# Fitting a minibinder to an Rrf2 family regulator

How does a small protein grip a surface that mixes positive charge with greasy side chains? That is the problem at this arginine-rich site on an Rrf2 family transcriptional regulator from Streptosporangiaceae. Structures and binding outcomes here all come from computation, not measurement.

Target: MRLSARTQYALRAAAELAAAPPGPVPAEKIAVAQDIPRRFLDNILLQLRRAGLIHSQRGPDGGYWLARPATEITLADVIVVVEGVSQDSERFPGVAGPLANVWSALREYEHATLTEITLAHIASGSLPPL

Starting binder: SSALEEFFEEYEEEFEELDRLMDAIPDIGWDDGGDDGDADLDALEDASEAYMDELWDEFEEFLAANQ

Backbone model:
């Protein structure tokens, strides 16, 4: 399964915030650490802030931080913000019909996995059993 | 990578306009006032996100063409 650049950058930014010491994290620090073009990062941070996943503060001591503990924010939470709700499923007509069940099962496993893994798991490097 | 440099050069004017829109968006976390007059703020943020959604689409197409 492929991640879009948008989704990949959002997940990298969220992971950086989850791993950071307490306090605001400047956007430039995130961009450098995760190799994200600043203008795309600024848009991602806006989306995450509007969704209530992060807070922001302006000024020389400002930056970004998670709005809730990293243990309470899942990978699915981040993905939904930047991708929106999933759209149409694949069409498998006629004798190909059972393929729809295969792809549905794969999507269910993907969703379940992304809902189980938190930003805290990523920041610690200690994932639950997959 | 040179793909990023080519992309930003091709869309330089679009990114300059985005910069103006983003600069107009105040940082809510700094001073929320409790009841922020969100109609104008929401409109600016909506415009910025809509504009950037198109740039994201162009960027993804550019990356696919350069794989």
């Amino acid at each position: 399964m492929r991640l879009s650049a948008r989704t990949q950058y959002a997940l990298r930014a969220a992971a950086e915030l989850a791993a950071a010491p307490p306090g605001p994290v400047p956007a430039e620090k995130i961009a450098v650490a995760q190799d994200i073009p600043r203008r795309f990062l600024d848009n991602i941070l806006l989306q995450l802030r509007r969704a209530g996943l992060i807070h922001s503060q302006r000024g020389p001591d400002g930056g970004y931080w998670l709005a809730r503990p990293a243990t309470e924010i899942t990978l699915a939470d981040v993905i939904v913000v930047v991708e929106g709700v999933s759209q149409d499923s694949e069409r498998f007509p006629g004798v190909a019909g059972p393929l729809a069940n295969v792809w549905s099962a794969l999507r269910e496993y993907e969703h379940a996995t992304l809902t189980e893994i938190t930003l805290a798991h990523i920041a610690s490097g200690s994932l639950p059993p997959l | 990578s040179s793909a990023l440099e080519e992309f930003f050069e091709e869309y330089e004017e679009e990114f300059e306009e985005l910069d103006r829109l983003m600069d107009a968006i105040p940082d809510i976390g700094w001073d929320d006032g409790g009841d922020d007059g969100d109609a104008d703020l929401d409109a600016l943020e909506d415009a910025s996100e809509a504009y950037m959604d198109e740039l994201w689409d162009e960027f993804e197409e550019f990356l696919a063409a350069n794989q």

The binder has two helices joined by a loop. Each trial makes swaps in the baseline, the best design so far.

## Helix 2 and the loop

Trial 1. What does F59Y, late in helix 2, do?

Prediction: Affinity increases, and the swap is kept. The ring still packs against target Y9 and F40, though no longer A5. Its new hydroxyl allows a hydrogen bond to Y9, which probably explains the gain.

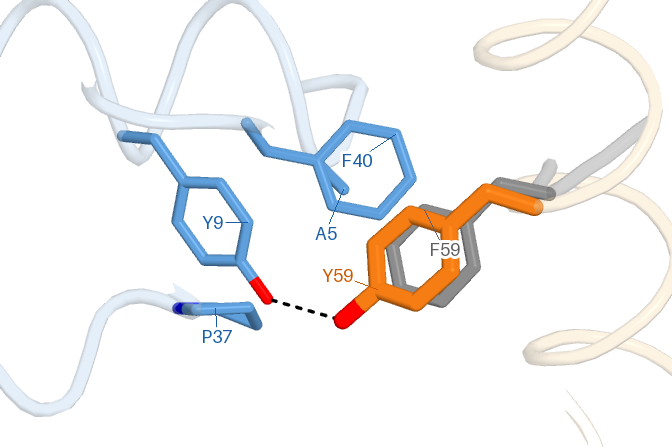
F59Y near target A5, Y9, P37 and F40, with the old side chain gray, the new orange and target residues blue. Here and below, any dashes link polar atoms that lie close in one sampled model; the text counts only contacts that most of the models share.

Trial 2. How does D31E/D46G/L55Y, spanning the loop and helix 2, fare?

Prediction: Computed binding goes down, and no reliable pose emerges. Glycine cannot make binder D46's salt bridge to target R50 and tends to loosen helices, but any of the swaps could be responsible.

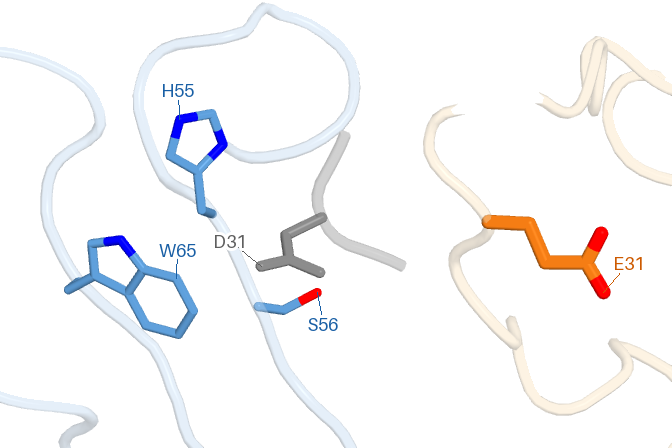
D31E overlaid on the baseline pose, near target H55, S56 and W65.

Trial 3. Does D53E in helix 2 matter?

Prediction: The modelled interaction is about as strong, so the baseline stays. Either acid reaches target R6 and forms a salt bridge.

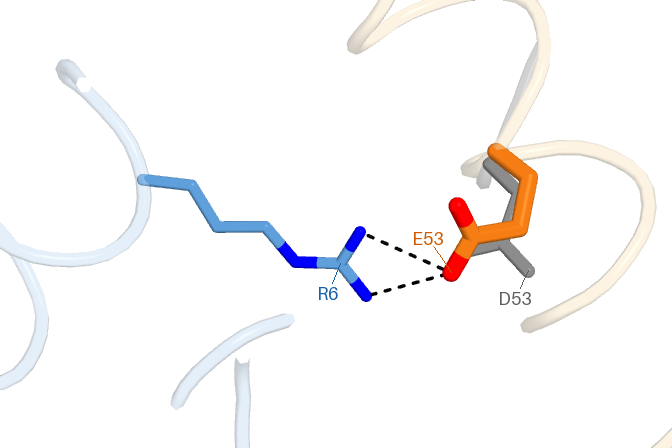
D53E beside target R6.

Trial 4. What about L55Y alone?

Prediction: Affinity decreases. Leucine only grazes target F40, and tyrosine finds no lasting partner. Contacts shift elsewhere without clearly explaining the loss.

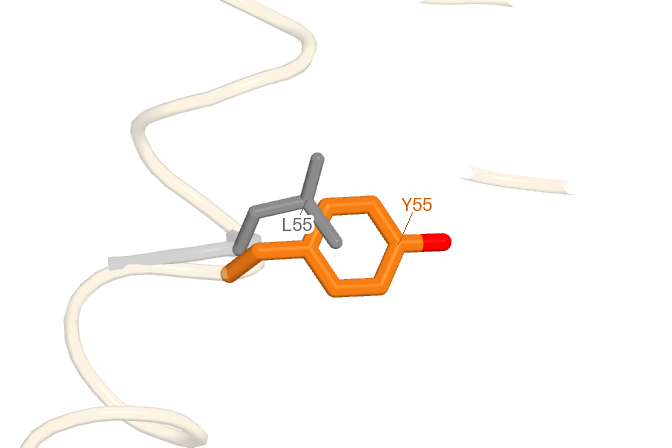
L55Y, with no target residue close enough to draw.

Trial 5. What follows from W30D/G34S/E60D, in the loop and helix 2?

Prediction: Computed binding holds level, and nothing is kept. Binder D30 gains a salt bridge to target R58, while the shorter D60 retains a hydrogen bond to target A5's backbone but loses the one to R6's. These effects may cancel.

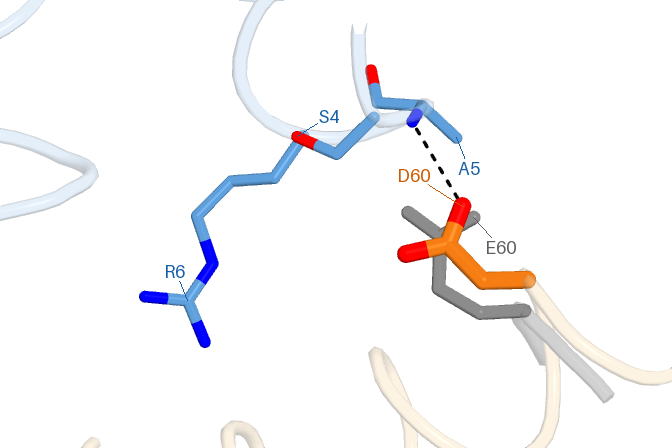
E60D near target S4, A5 and R6.

Trial 6. How does D31E/D46W/E60P compare?

Prediction: The modelled interaction gets much weaker, with no dependable pose. The acid that paired with target R50 is gone, and proline may disrupt helix 2 beside target A5. Their individual effects cannot be separated.

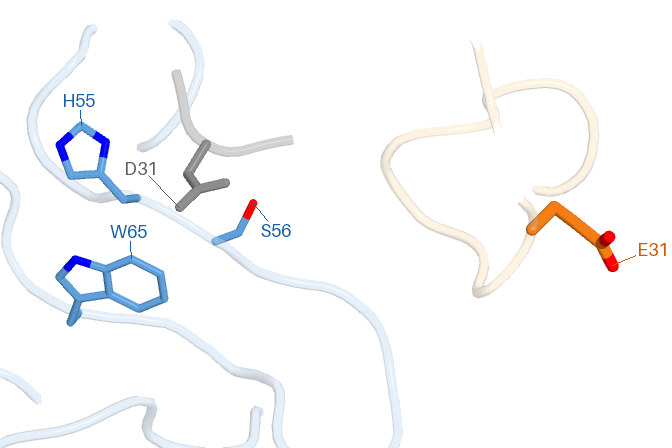
D31E superimposed on the baseline pose, beside target H55, S56 and W65.

Trial 7. What happens with E49D, midway along helix 2?

Prediction: Affinity increases, and D49 joins the baseline. Glutamate hydrogen-bonds to target N43 and lies against L46 and Q47, whereas aspartate forms a salt bridge with R50. The shorter acid seems better placed, although contacts around the loop also rearrange.

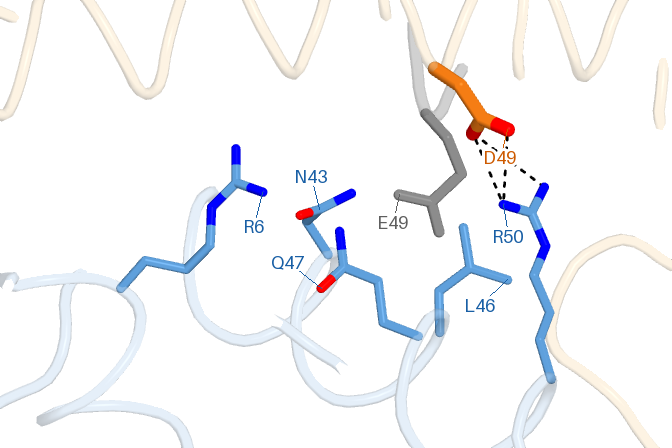
E49D among target N43, L46, Q47 and R50.

## Helix 1 and its junction with the loop

Trial 8. What does F15W/P26R/G29T do to helix 1's grip?

Prediction: Computed binding goes up, and all three swaps carry forward. Binder W15 lays a larger ring on the same target residues, R39 and F40. Binder T29 hydrogen-bonds to target R49, replacing glycine's backbone bond to S56, while binder R26 loses proline's backbone bond to target R58. Binder E12 also pairs with target R39. No single swap can be credited.

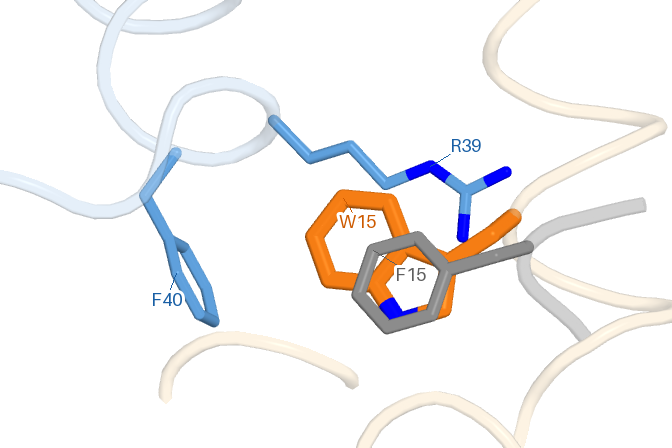
F15W against target R39 and F40.

Trial 9. How does W15F/R26E/W30D fare?

Prediction: Affinity is essentially unchanged, so the baseline stands. Both new acids form salt bridges with target R58, and F15 still covers R39 and F40. Losing binder E12's bridge to target R39 may offset any benefit.

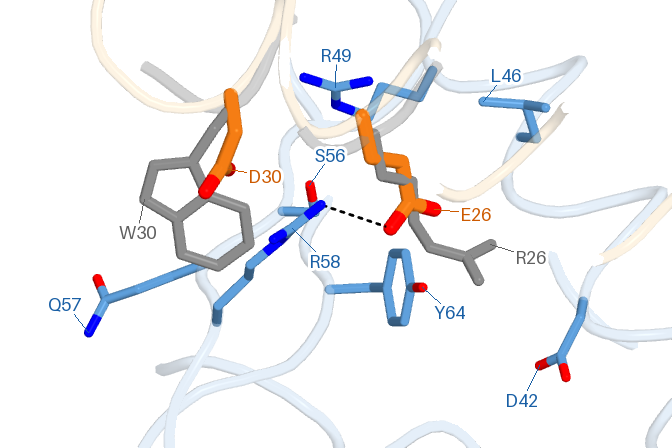
W30D and R26E near target R49, S56 and R58.

## The faces of both helices

Trial 10. What comes of D19E/E45Y/W56F, across the two helices?

Prediction: The modelled interaction gets stronger, making this the baseline. Binder E19 preserves the salt bridge to target R39. Binder Y45 trades a bridge to target R50 for packing against both L46 and R50. Binder F56 still meets target A5, R6, Y9 and F40, but lacks tryptophan's I44 contact and N43 hydrogen bond. Tyrosine's nonpolar coverage may help, though it is not tested alone.

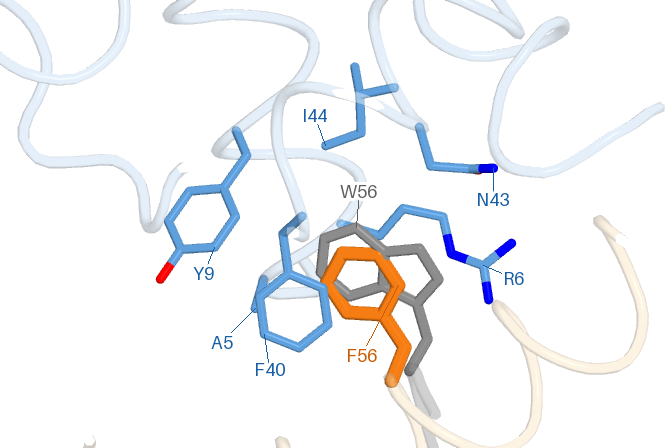
W56F among target A5, R6, Y9, F40, N43 and I44.

Trial 11. What is the effect of L41W in helix 2?

Prediction: Computed binding goes down. Neither side chain touches the target consistently, and the contacts leave the decline unexplained.

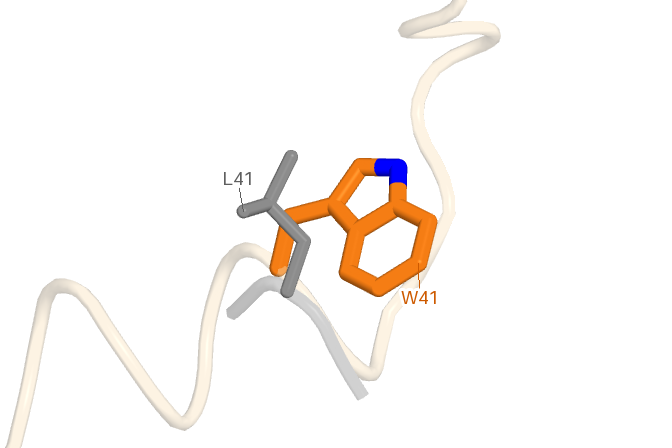
L41W, with no target residue near enough to show.

Trial 12. What if D53N removes a charge from helix 2?

Prediction: Affinity stays about the same, and the swap is set aside. A hydrogen bond to target R6 replaces the salt bridge. With D, E and N all tolerated, a polar partner appears sufficient.

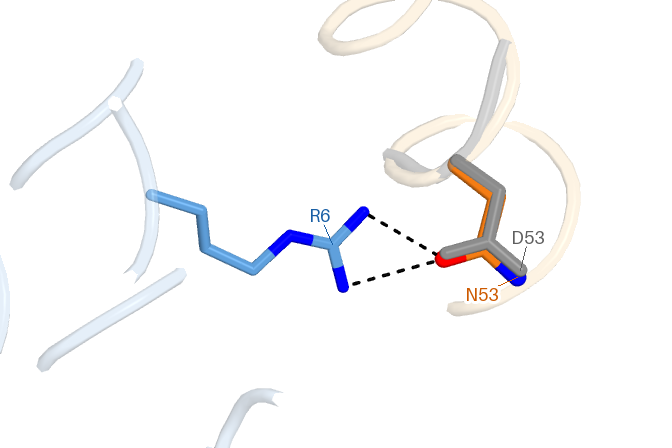
D53N beside target R6.

Trial 13. How does helix 2 respond to S48D/F56L/Y59F?

Prediction: Affinity decreases sharply. Binder D48 keeps serine's hydrogen bond to target N43. However, L56 loses target A5 and Y9, and F59 loses A5 and the hydrogen bond to Y9. Poorer coverage of this patch is the likely cause.

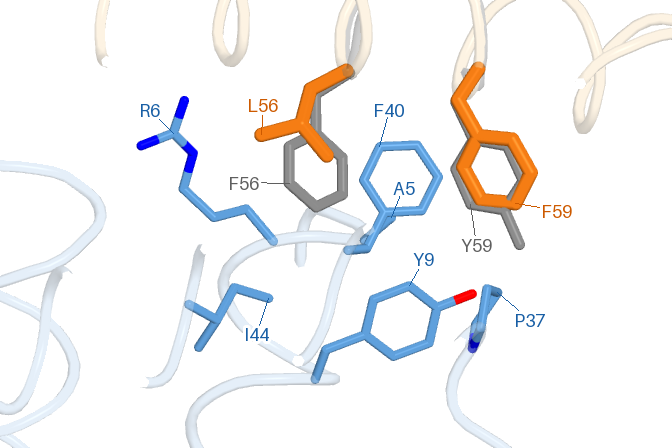
F56L and Y59F near target A5, R6, Y9 and F40.

Trial 14. And L4M/F56V/E60D, toward the binder's two ends?

Prediction: The modelled interaction gets weaker. Like leucine before it, valine at 56 reaches target R6 and F40 but misses A5 and Y9, again suggesting that a ring fits better. Binder D60 also drops a salt bridge to target R2, and binder F7 leaves target F40. Position 4 has no stable contact either way.

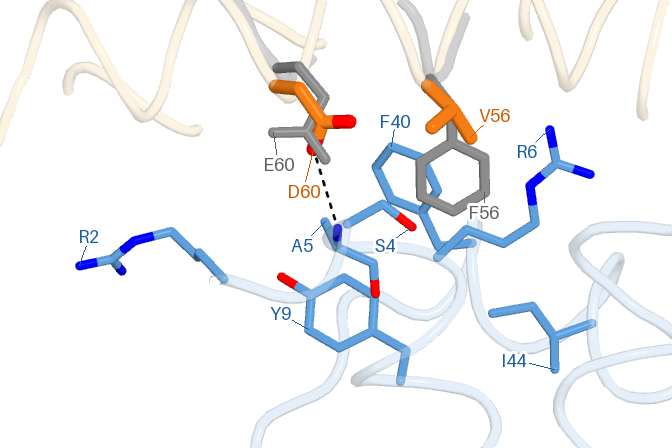
F56V and E60D near target R2, A5, R6, Y9 and F40.

Trial 15. What does E14Q/W15F/E16N change in helix 1?

Prediction: Computed binding barely moves, and the baseline remains. Binder N16 gains a hydrogen bond to target R39 as binder E12 loses its salt bridge there. F15 covers the same residues as tryptophan, and Q14 has no lasting contact.

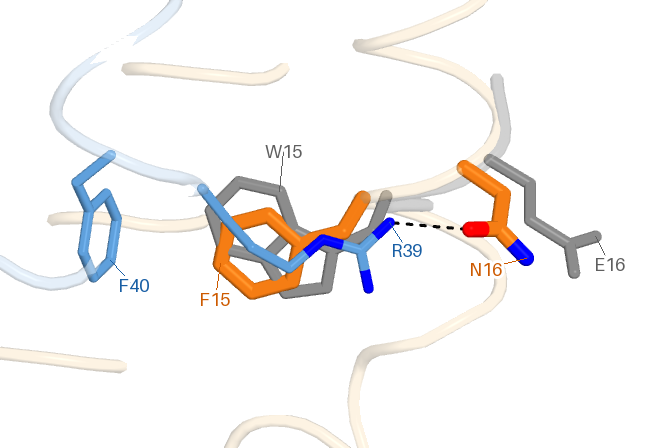
W15F and E16N beside target R39 and F40.

Trial 16. What does S48D do by itself?

Prediction: Affinity holds steady, so serine stays. Both side chains hydrogen-bond to target N43. This points to the swaps at 56 and 59 as the source of trial 13's loss.

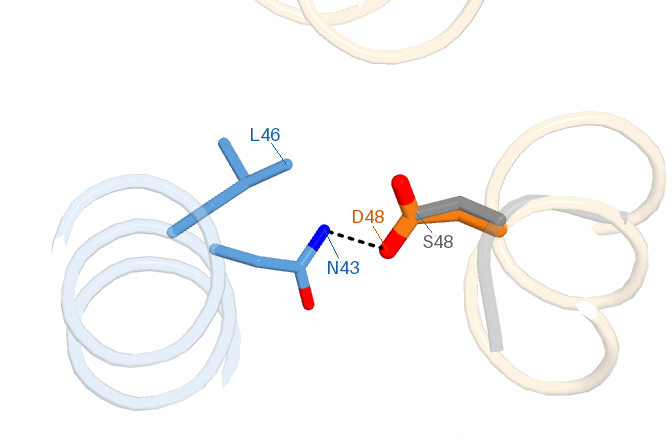
S48D near target N43 and L46.

## Around the loop

Trial 17. Does D31T in the loop make a difference?

Prediction: The modelled interaction is similar in strength, and the swap is not kept. Aspartate has no regular partner, and threonine only brushes target R58. Binder W30's added contacts with target R49 and S56 bring no evident benefit.

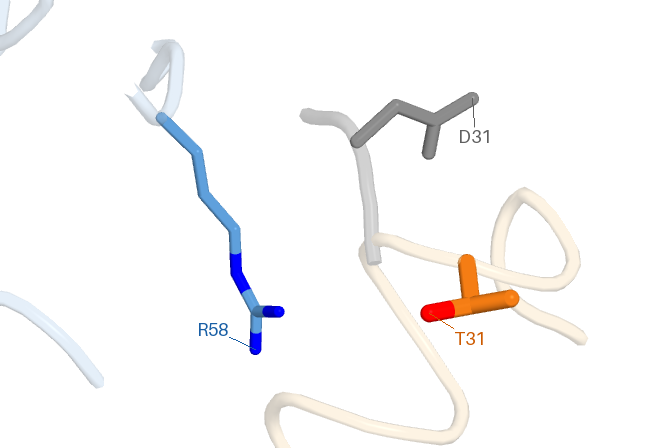
D31T near target R58, with the old binder overlaid on the new pose.

Trial 18. What results from E19Q/W30E/D49Q, in both helices and the loop?

Prediction: Computed binding is about level, leaving the baseline in place. Binder E30 forms salt bridges with target R49 and R58, but the glutamines give up bridges to R39 and R50, with Q49 hydrogen-bonding to target Q47 instead. Gains and losses plausibly balance.

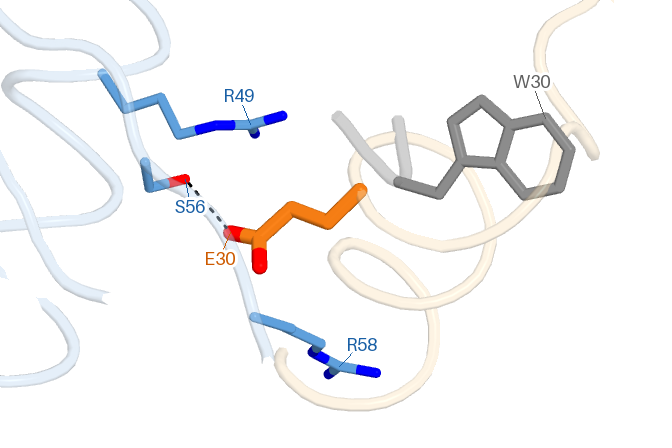
W30E near target R49, S56 and R58.

## What the target wants

The best design comes from trial 10 and carries F15W/D19E/P26R/G29T/E45Y/E49D/W56F/F59Y. Its predicted affinity is far higher than the starting binder's, and its interface is modelled with confidence.

Final binder: SSALEEFFEEYEEEWEELERLMDAIRDITWDDGGDDGDADLDALYDASDAYMDELFDEYEEFLAANQ

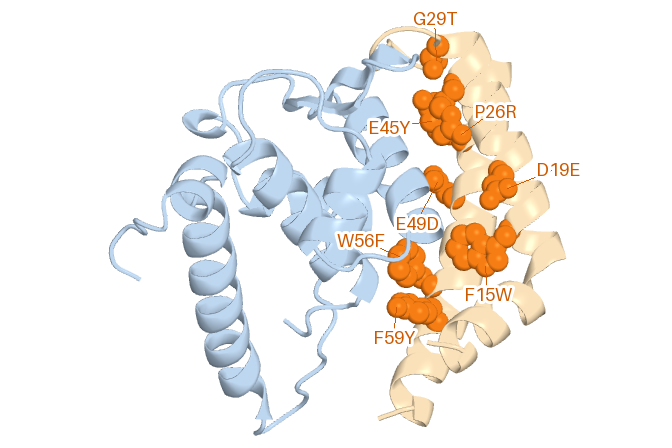
The final complex, with the target pale blue, the binder pale orange and side chains that differ from the start as orange spheres.

The predictions favor aromatic rings over target A5, Y9 and F40: phenylalanine or tryptophan at binder position 56, and tyrosine at 59 for its hydrogen bond. Binder F7, F8, M52 and either W or F at 15 surround target F40, while binder M22, I25 and Y45 cover target L46.

Around this core, the favored design pairs binder E12 and E19 with target R39, binder D42 and the short D49 with target R50, and binder E60 with target R2. Binder T29 hydrogen-bonds to target R49, and positions 48 and 53 accept neutral or acidic polar groups. Extra acids facing target R58 bring no net predicted gain in the combinations tried.

The predictions argue against aliphatic side chains at 56 and bulky aromatics at 41 or 55. They also suggest caution over replacing binder D46 or putting proline at 60, though those swaps appear only alongside others.